# Designing a minibinder against an HTH hxlR-type domain-containing protein

The target is an HTH hxlR-type domain-containing protein from the Terrabacteria group.

Target sequence: MVTIANPPPELRATPRAEECAVEKALAVVGAKWTLIVLHHLMDGPRRFGDLQRLVPAASPKMLTVRLRELEQLGLLTRTVHAEIPPRVDYQLTAQGRSLRPIIDSIEKWGRSLRPARRSG

Starting binder sequence: NKDEAKELVIFIAEDMIAEYGPEFLIEIMNKSMEERIAELRDYLGDEVEELSDEELEESLTAVIKLFAKAYENDEEVQEALDAFLDKLQ

Folding the sequences together gives this model.
């Protein structure tokens, strides 16, 4: 039976003809904090408070917005544990983890941009 | 759209209440409806512009009830919850 449980519409496999794939990817990974959040989730599940401490420059609102966008795109799952003590856990999906080579490449390139700790 | 805005209210409320625990939940419940709505609008800005005050409060109330149930053996939480629910009538 075909249900509404197809891949998330936000990650449509085929963009409209006028969109290039790089532009679509940048709409996802180019938002502020997105790659940093994904980076910190590569090592396993994290609570919201852990992510706040790991990305202190992101406001709680901005962090929540980014996490929600990533969940809608199928890159992470969000689990609410309404038990004592309550907590909200974030964990990458397999699709989210597939971004690891991209994040590694960006990190490597970023290191090349800081010669000798303030070179001229 | 409104569904995305409501989900954002629910997500931020769940994240904050879970992280800061029952004292924060009690503080939220003890505020007036007007104060809670004003704080949500100030905090979330344009993201919730589409929502009426009633829709904002309804979304937050759903989260409050869920997390207050987790604290069912906490007298202070349950007392604050009873007062909060009475004010919604």
């Amino acid at each position: 039976m075909v249900t509404i449980a197809n891949p998330p519409p936000e990650l449509r496999a085929t963009p409209r003809a006028e969109e290039c794939a790089v532009e679509k990817a940048l709409a996802v990974v180019g938002a502020k904090w997105t790659l940093i959040v994904l980076h910190h989730l590569m090592d396993g599940p994290r609570r919201f408070g852990d992510l706040q401490r790991l990305v202190p420059a992101a406001s709680p609102k901005m962090l929540t917005v980014r996490l929600r966008e990533l969940e809608q795109l199928g890159l992470l799952t969000r689990t609410v544990h309404a038990e004592i003590p309550p907590r909200v856990d974030y964990q990458l999906t397999a699709q989210g983890r597939s971004l690891r080579p991209i994040i590694d490449s960006i990190e490597k390139w970023g290191r090349s941009l800081r010669p000798a700790r303030r070179s001229g | 759209n409104k569904d995305e805005a409501k989900e954002l209210v629910i997500f931020i409320a769940e994240d904050m209440i879970a992280e800061y625990g029952p004292e924060f939940l009690i503080e939220i419940m003890n505020k007036s409806m007007e104060e809670r709505i004003a704080e949500l609008r100030d905090y979330l800005g344009d993201e919730v512009e589409e929502l009426s005050d009633e829709e904002l409060e309804e979304s937050l109330t759903a989260v409050i009830k869920l997390f207050a149930k987790a604290y069912e053996n906490d007298e202070e939480v349950q007392e604050a919850l009873d007062a909060f629910l009475d004010k919604l009538q």

All structures here are computed, and the effect of each substitution is inferred from those predictions rather than measured.

## The first helix and the target's arginines

What does Glu14Phe do to the binder's first helix, where Glu14 forms a salt bridge with the target's Arg78? Predicted binding is much weaker, and the variant cannot be placed reliably on the target. Phenylalanine has no negative charge to offer the arginine, which probably accounts for the loss.

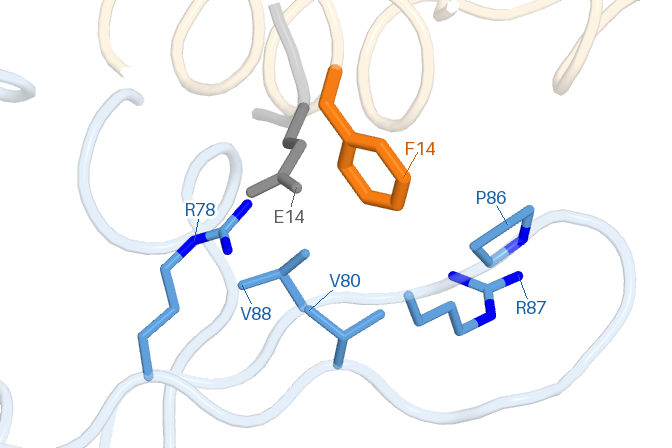
Glu14Phe, with the old side chain in gray, the new one in orange, and target residues including Arg78 and Val80 in blue. In every panel, a dashed line is a polar contact in that particular model; the discussion ignores those that don't recur across predictions.

How does Glu14Trp fare in place of the same Arg78 salt bridge? It too is expected to be a far weaker binder than the starting design, with no dependable binding mode. Tryptophan can stack against arginine, but that appears to be no replacement for the charge pair here.

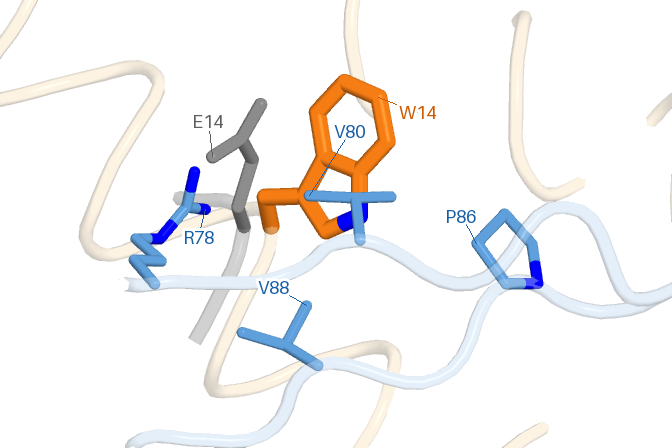
Glu14Trp beside the target's Arg78, Val80, Pro86 and Val88.

What about Glu4Arg + Leu8Phe + Glu47Pro? The binder's Glu4 touches the target's Arg68 and shares a backbone hydrogen bond with it, while Leu8 meets target Val65 and Glu47 meets target Lys61. The combination is predicted to impair binding, so the starting design remains the current lead. No convincing complex emerges. Charge repulsion, crowding or a stiffened loop could each contribute, but their effects cannot be separated.

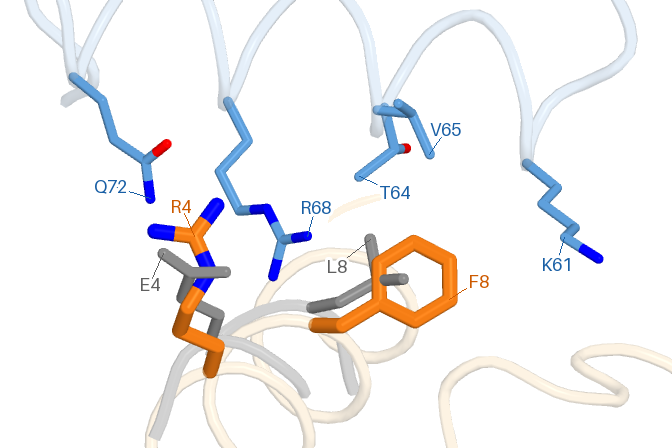
Leu8Phe and Glu4Arg near the target's Val65, Arg68 and Gln72.

## Along the target's helix from Pro60

What follows from Ile12Ala + Tyr43Phe + Leu56Ile? The binder's Ile12 rests against target Pro60 and Thr64. Tyr43, on its third helix, touches target Pro60 and Lys61 and hydrogen-bonds to the lysine's backbone, while Leu56, on its fourth, has no lasting target contact. Predicted binding is stronger, and this variant becomes the current lead.

Ala12 only grazes Thr64, Phe43 keeps both neighbors without the hydrogen bond, and Ile56 stays out of the interface. The binder's Leu44 draws back from Lys61, Asp15 loses a hydrogen bond to Thr64, and Glu47 reaches target Val65. Smaller side chains may let the surfaces settle differently, though no single substitution can take the credit.

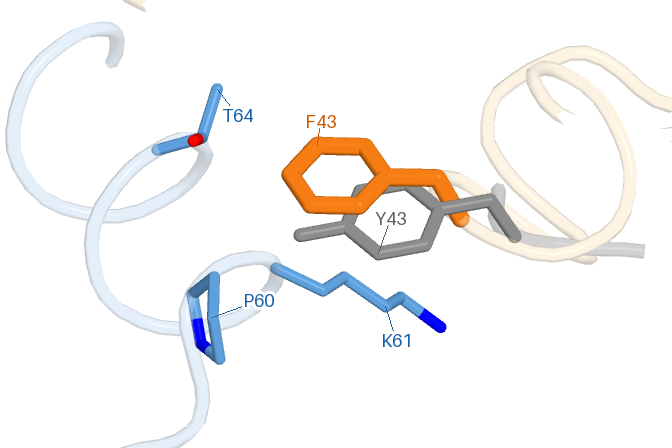
Tyr43Phe next to the target's Pro60, Lys61 and Thr64.

The binder's Leu8 now lies against target Thr64, Val65 and Arg68, so what happens with Leu8Gln? The variant is expected to be a weaker binder. Glutamine still reaches Val65 and Arg68 but loses Thr64, and its polar amide probably suits this patch of methyl groups and arginine stalk less well than leucine does.

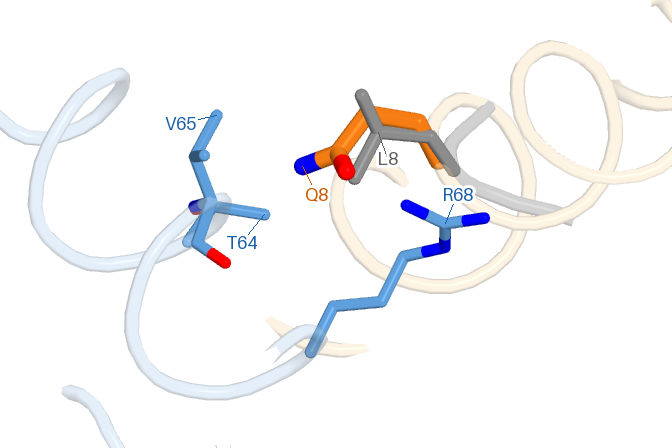
Leu8Gln facing the target's Thr64, Val65 and Arg68.

## The target's strands and the loop between them

On the binder's fourth helix, Phe67 covers target Val80 and Pro86. What is the effect of Phe67Ile? It is predicted to impair binding. Isoleucine retains Pro86 but not Val80, suggesting that this position needs the ring's reach as well as its hydrophobicity.

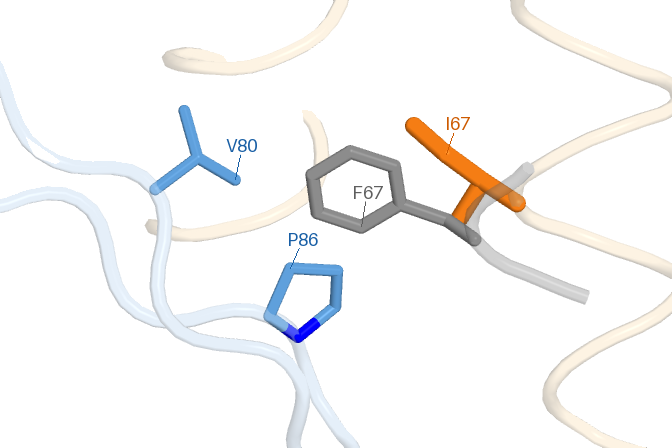
Phe67Ile with the target's Val80 and Pro86.

How does Asp15Leu play out? The binder's Asp15 sits against target Phe48 and Tyr90, hydrogen-bonds to that tyrosine and forms a salt bridge with target Arg78. Predicted binding is far weaker, and the variant has no trustworthy placement. Leucine gives up the polar interactions and its shape may fit poorly, but without a reliable complex the cause stays open.

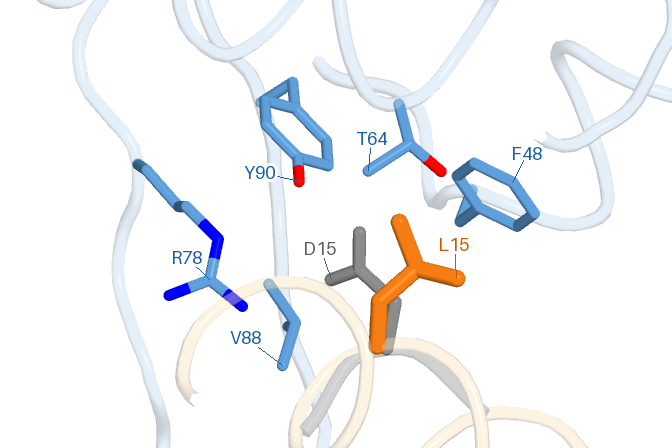
Asp15Leu laid onto the earlier design's pose, among the target's Phe48, Arg78 and Tyr90.

What comes of Phe11His + Leu44Glu + Glu47Met? The binder's Phe11 contacts target Leu67, Arg68, Arg78 and Tyr90, with a backbone hydrogen bond to Arg78. Its Leu44 brushes target Lys61, and its Glu47 touches Lys61 and Val65. This variant is expected to be a much weaker binder, and its position on the target is uncertain. Making positions 11 and 44 more polar is a plausible cost, although any of the substitutions could be responsible.

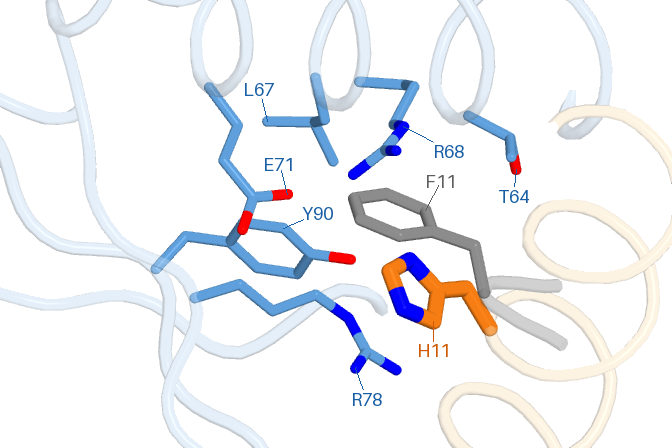
Phe11His surrounded by target residues including Leu67, Arg68, Arg78 and Tyr90.

Tyr71, in a binder loop, leans on target Pro86. What does Tyr71Gln change? It is predicted to improve binding and joins the current lead. Gln71 hydrogen-bonds to the backbone of target Glu83, so a flexible amide may match this loop better than a ring does. Farther away, the binder's Glu4 gains a salt bridge to target Arg68 and a hydrogen bond to target Gln72, which may also help.

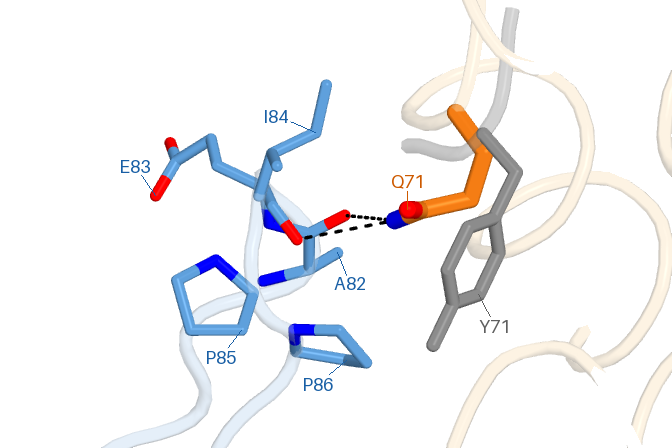
Tyr71Gln alongside the target loop from Ala82 to Pro86.

What does Glu14Leu do, now that the binder's Glu14 touches target Val80 as well as pairing with Arg78? Predicted binding is much weaker, with no well-defined complex. Leucine, phenylalanine and tryptophan differ in shape yet share this outcome, which points to the missing carboxylate.

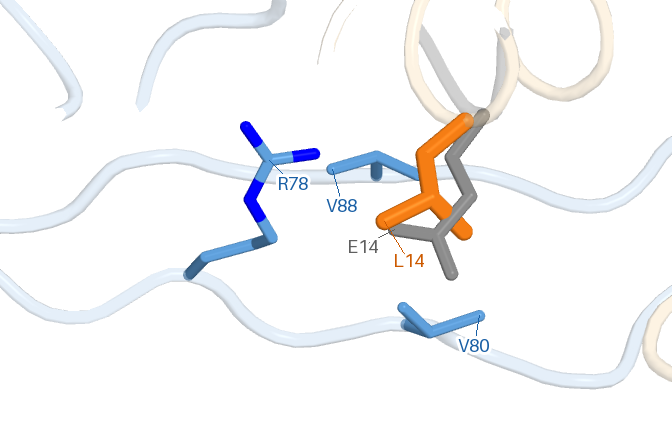
Glu14Leu near the target's Arg78, Val80 and Val88.

And Ala70Gln, where the binder's fourth helix meets target Ala82? This variant is expected to be a weaker binder. Gln70 only skims target Ala82, Ile84 and Pro86, while the binder's Leu66 loses Ala82 and its Glu4 loses the Arg68 salt bridge. The longer side chain may hold the helix away from the loop.

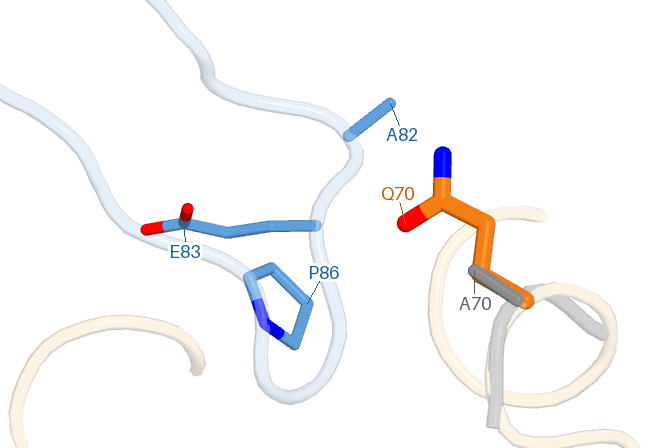
Ala70Gln beside the target's Ala82, Glu83 and Pro86.

## The binder's first and third helices

In the current lead, Phe11 touches target Arg68, Glu71 and Arg78, with its backbone hydrogen bond to Arg78 intact. How does Phe11Ile compare? Predicted binding is stronger, and the substitution is carried forward. Ile11 keeps both arginines and the hydrogen bond but drops Glu71, and the binder's Leu8 loses target Val65. A compact hydrophobic group may sit more comfortably here, but the contacts alone do not explain the gain.

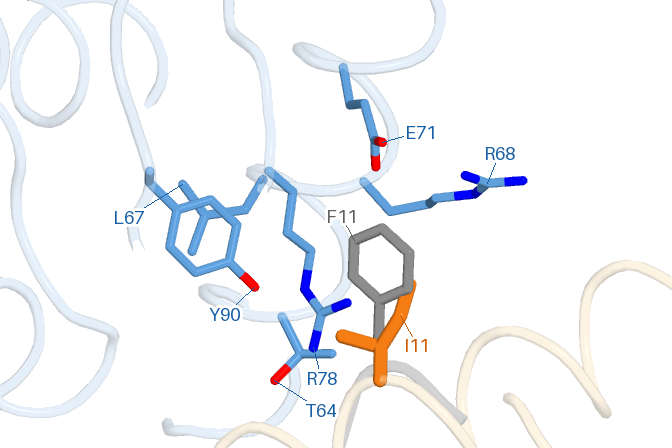
Phe11Ile among target residues including Arg68, Glu71 and Arg78.

What happens with Leu44Gln, at a third-helix position that makes only glancing contact with target Lys61 and Thr64? It is predicted to impair binding severely. Gln44 makes the same light contacts, and the binder's Glu7 even gains a salt bridge to target Arg68, so the interface offers no clear explanation. Leucine may instead support the binder's own fold.

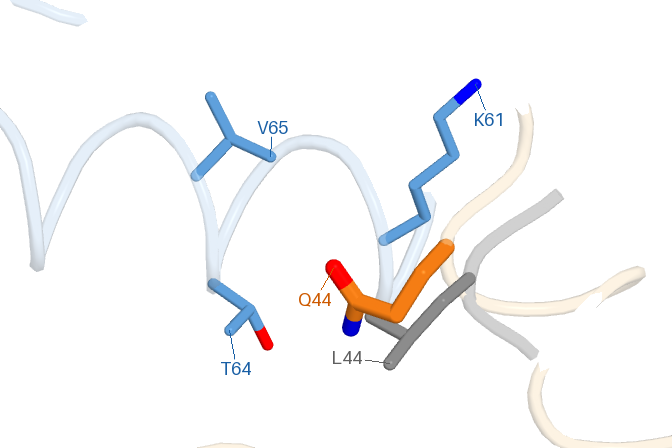
Leu44Gln near the target's Lys61, Thr64 and Val65.

Where does Glu4Arg + Met16Glu + Ile17Arg take the design? The binder's Glu4 pairs with target Arg68 and hydrogen-bonds to target Gln72, Met16 rests on target Phe48, and Ile17 just reaches target Pro86. The variant is expected to be a far weaker binder, and no reliable arrangement is found. Arg4 could repel Arg68, and Glu16 would put a charge against a hydrophobic ring, but no substitution is tested alone.

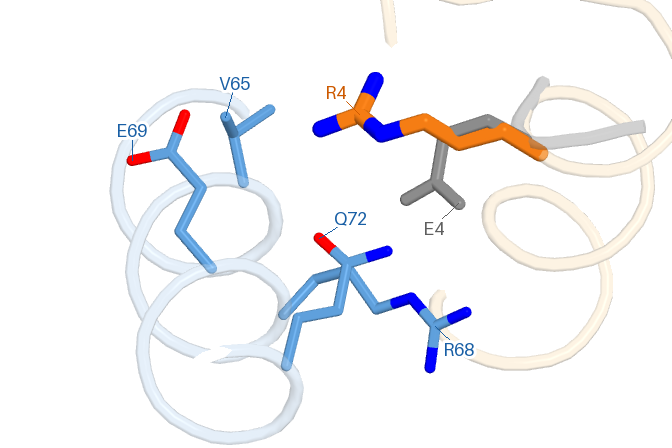
Glu4Arg laid onto the earlier design's pose, near the target's Arg68, Glu69 and Gln72.

What about Asp15His, given that the binder's Asp15 still touches target Phe48, hydrogen-bonds to Tyr90 and pairs with Arg78? Predicted binding is about the same, and the current lead keeps aspartate. His15 contacts target Phe48, Thr64, Val88 and Tyr90, hydrogen-bonding to the threonine and tyrosine, while the binder's Glu7 picks up a salt bridge to Arg78. These gains may offset the loss of Asp15's charge pair and Ile11's backbone hydrogen bond.

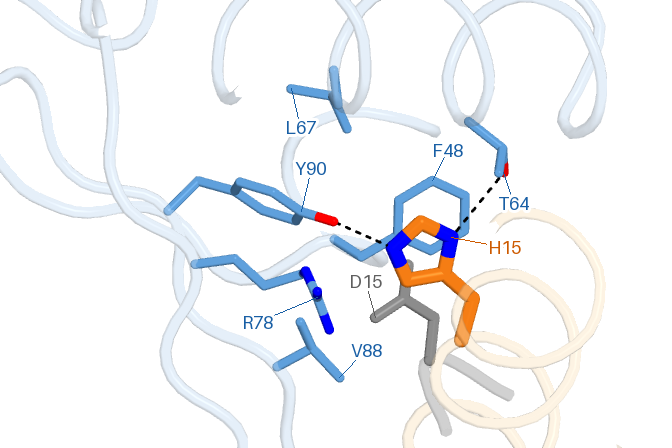
Asp15His with target residues including Phe48, Thr64, Arg78 and Tyr90.

How does the third helix take Leu44Pro, replacing the leucine that grazes target Lys61 and Thr64? Predicted binding is much weaker. Pro44 lies against target Lys61 and Met62, but the neighboring binder residue Phe43 loses target Pro60. Proline may distort the helix, and together with the glutamine result, this suggests a structural role for Leu44.

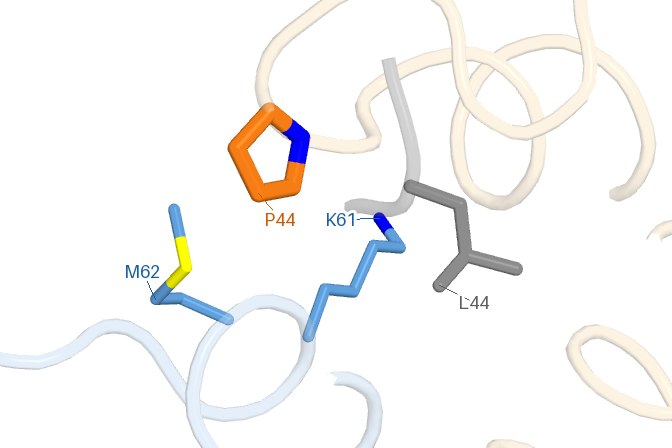
Leu44Pro by the target's Lys61 and Met62, with the old binder laid onto the new pose.

What does Asp15Ile do at the site bounded by target Phe48, Arg78 and Tyr90? Binding is predicted to be essentially unchanged, so Asp15 stays. Ile15 touches target Phe48 and Thr64 without aspartate's polar bonds, and the binder's Glu19 gains contact with Phe48 and a hydrogen bond to the backbone of target Gly49. A charge at position 15 thus seems dispensable in this design. The contrast with leucine could reflect side-chain shape or context, since that variant still had Phe11 and Tyr71.

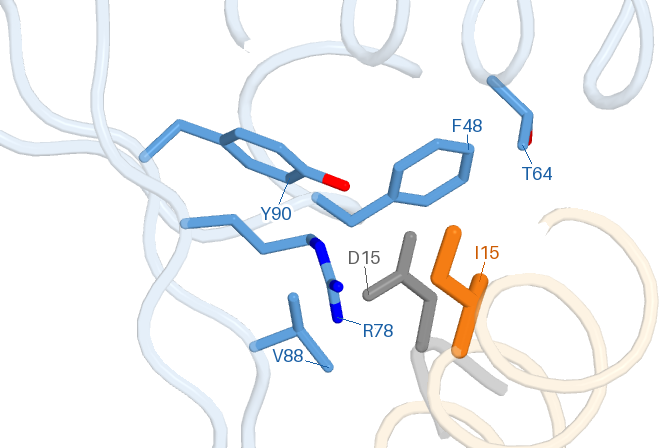
Asp15Ile amid the target's Phe48, Thr64, Arg78, Val88 and Tyr90.

## The whole interface

The best design carries Phe11Ile + Ile12Ala + Tyr43Phe + Leu56Ile + Tyr71Gln. It is expected to be a much stronger binder than the starting design, and its interface is predicted with confidence.

Final binder sequence: NKDEAKELVIIAAEDMIAEYGPEFLIEIMNKSMEERIAELRDFLGDEVEELSDEEIEESLTAVIKLFAKAQENDEEVQEALDAFLDKLQ

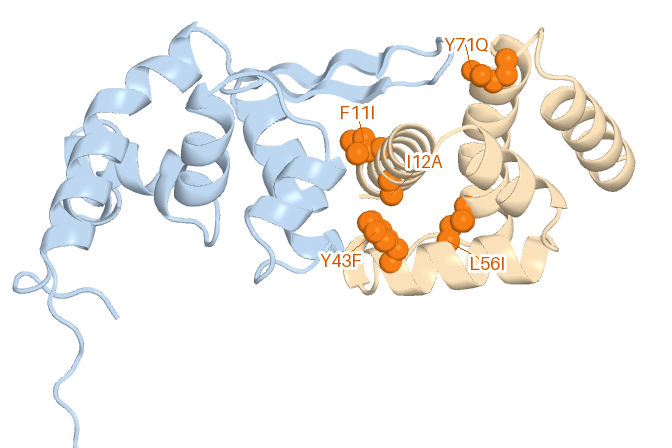
The final complex, with the target in pale blue, the binder in pale orange and the side chains that differ from the start as orange spheres.

The predictions favor a first helix that meets the target's arginines with acidic side chains. The clearest case is the binder's Glu14 opposite Arg78, with Glu4 facing Arg68 and Glu19 facing Arg53. Among these charges, the binder does best with aliphatic residues, leucine at 8 and isoleucine at 11. Position 15, against target Phe48, accepts aspartate, histidine or isoleucine in the final design.

Toward the target's strands and loop, the predictions favor a broad ring at binder position 67, a small residue at 70 and a glutamine at 71 that can hydrogen-bond to the backbone. The binder's Ala12, Phe43 and Ile56 are supported only as a set.

The changes to avoid, by these predictions, are hydrophobic replacements for Glu14, glutamine at 8 or 70, isoleucine at 67 and, at least in the setting tried, leucine at 15. Glutamine and proline are also disfavored at 44, where leucine appears to matter despite scarcely reaching the target.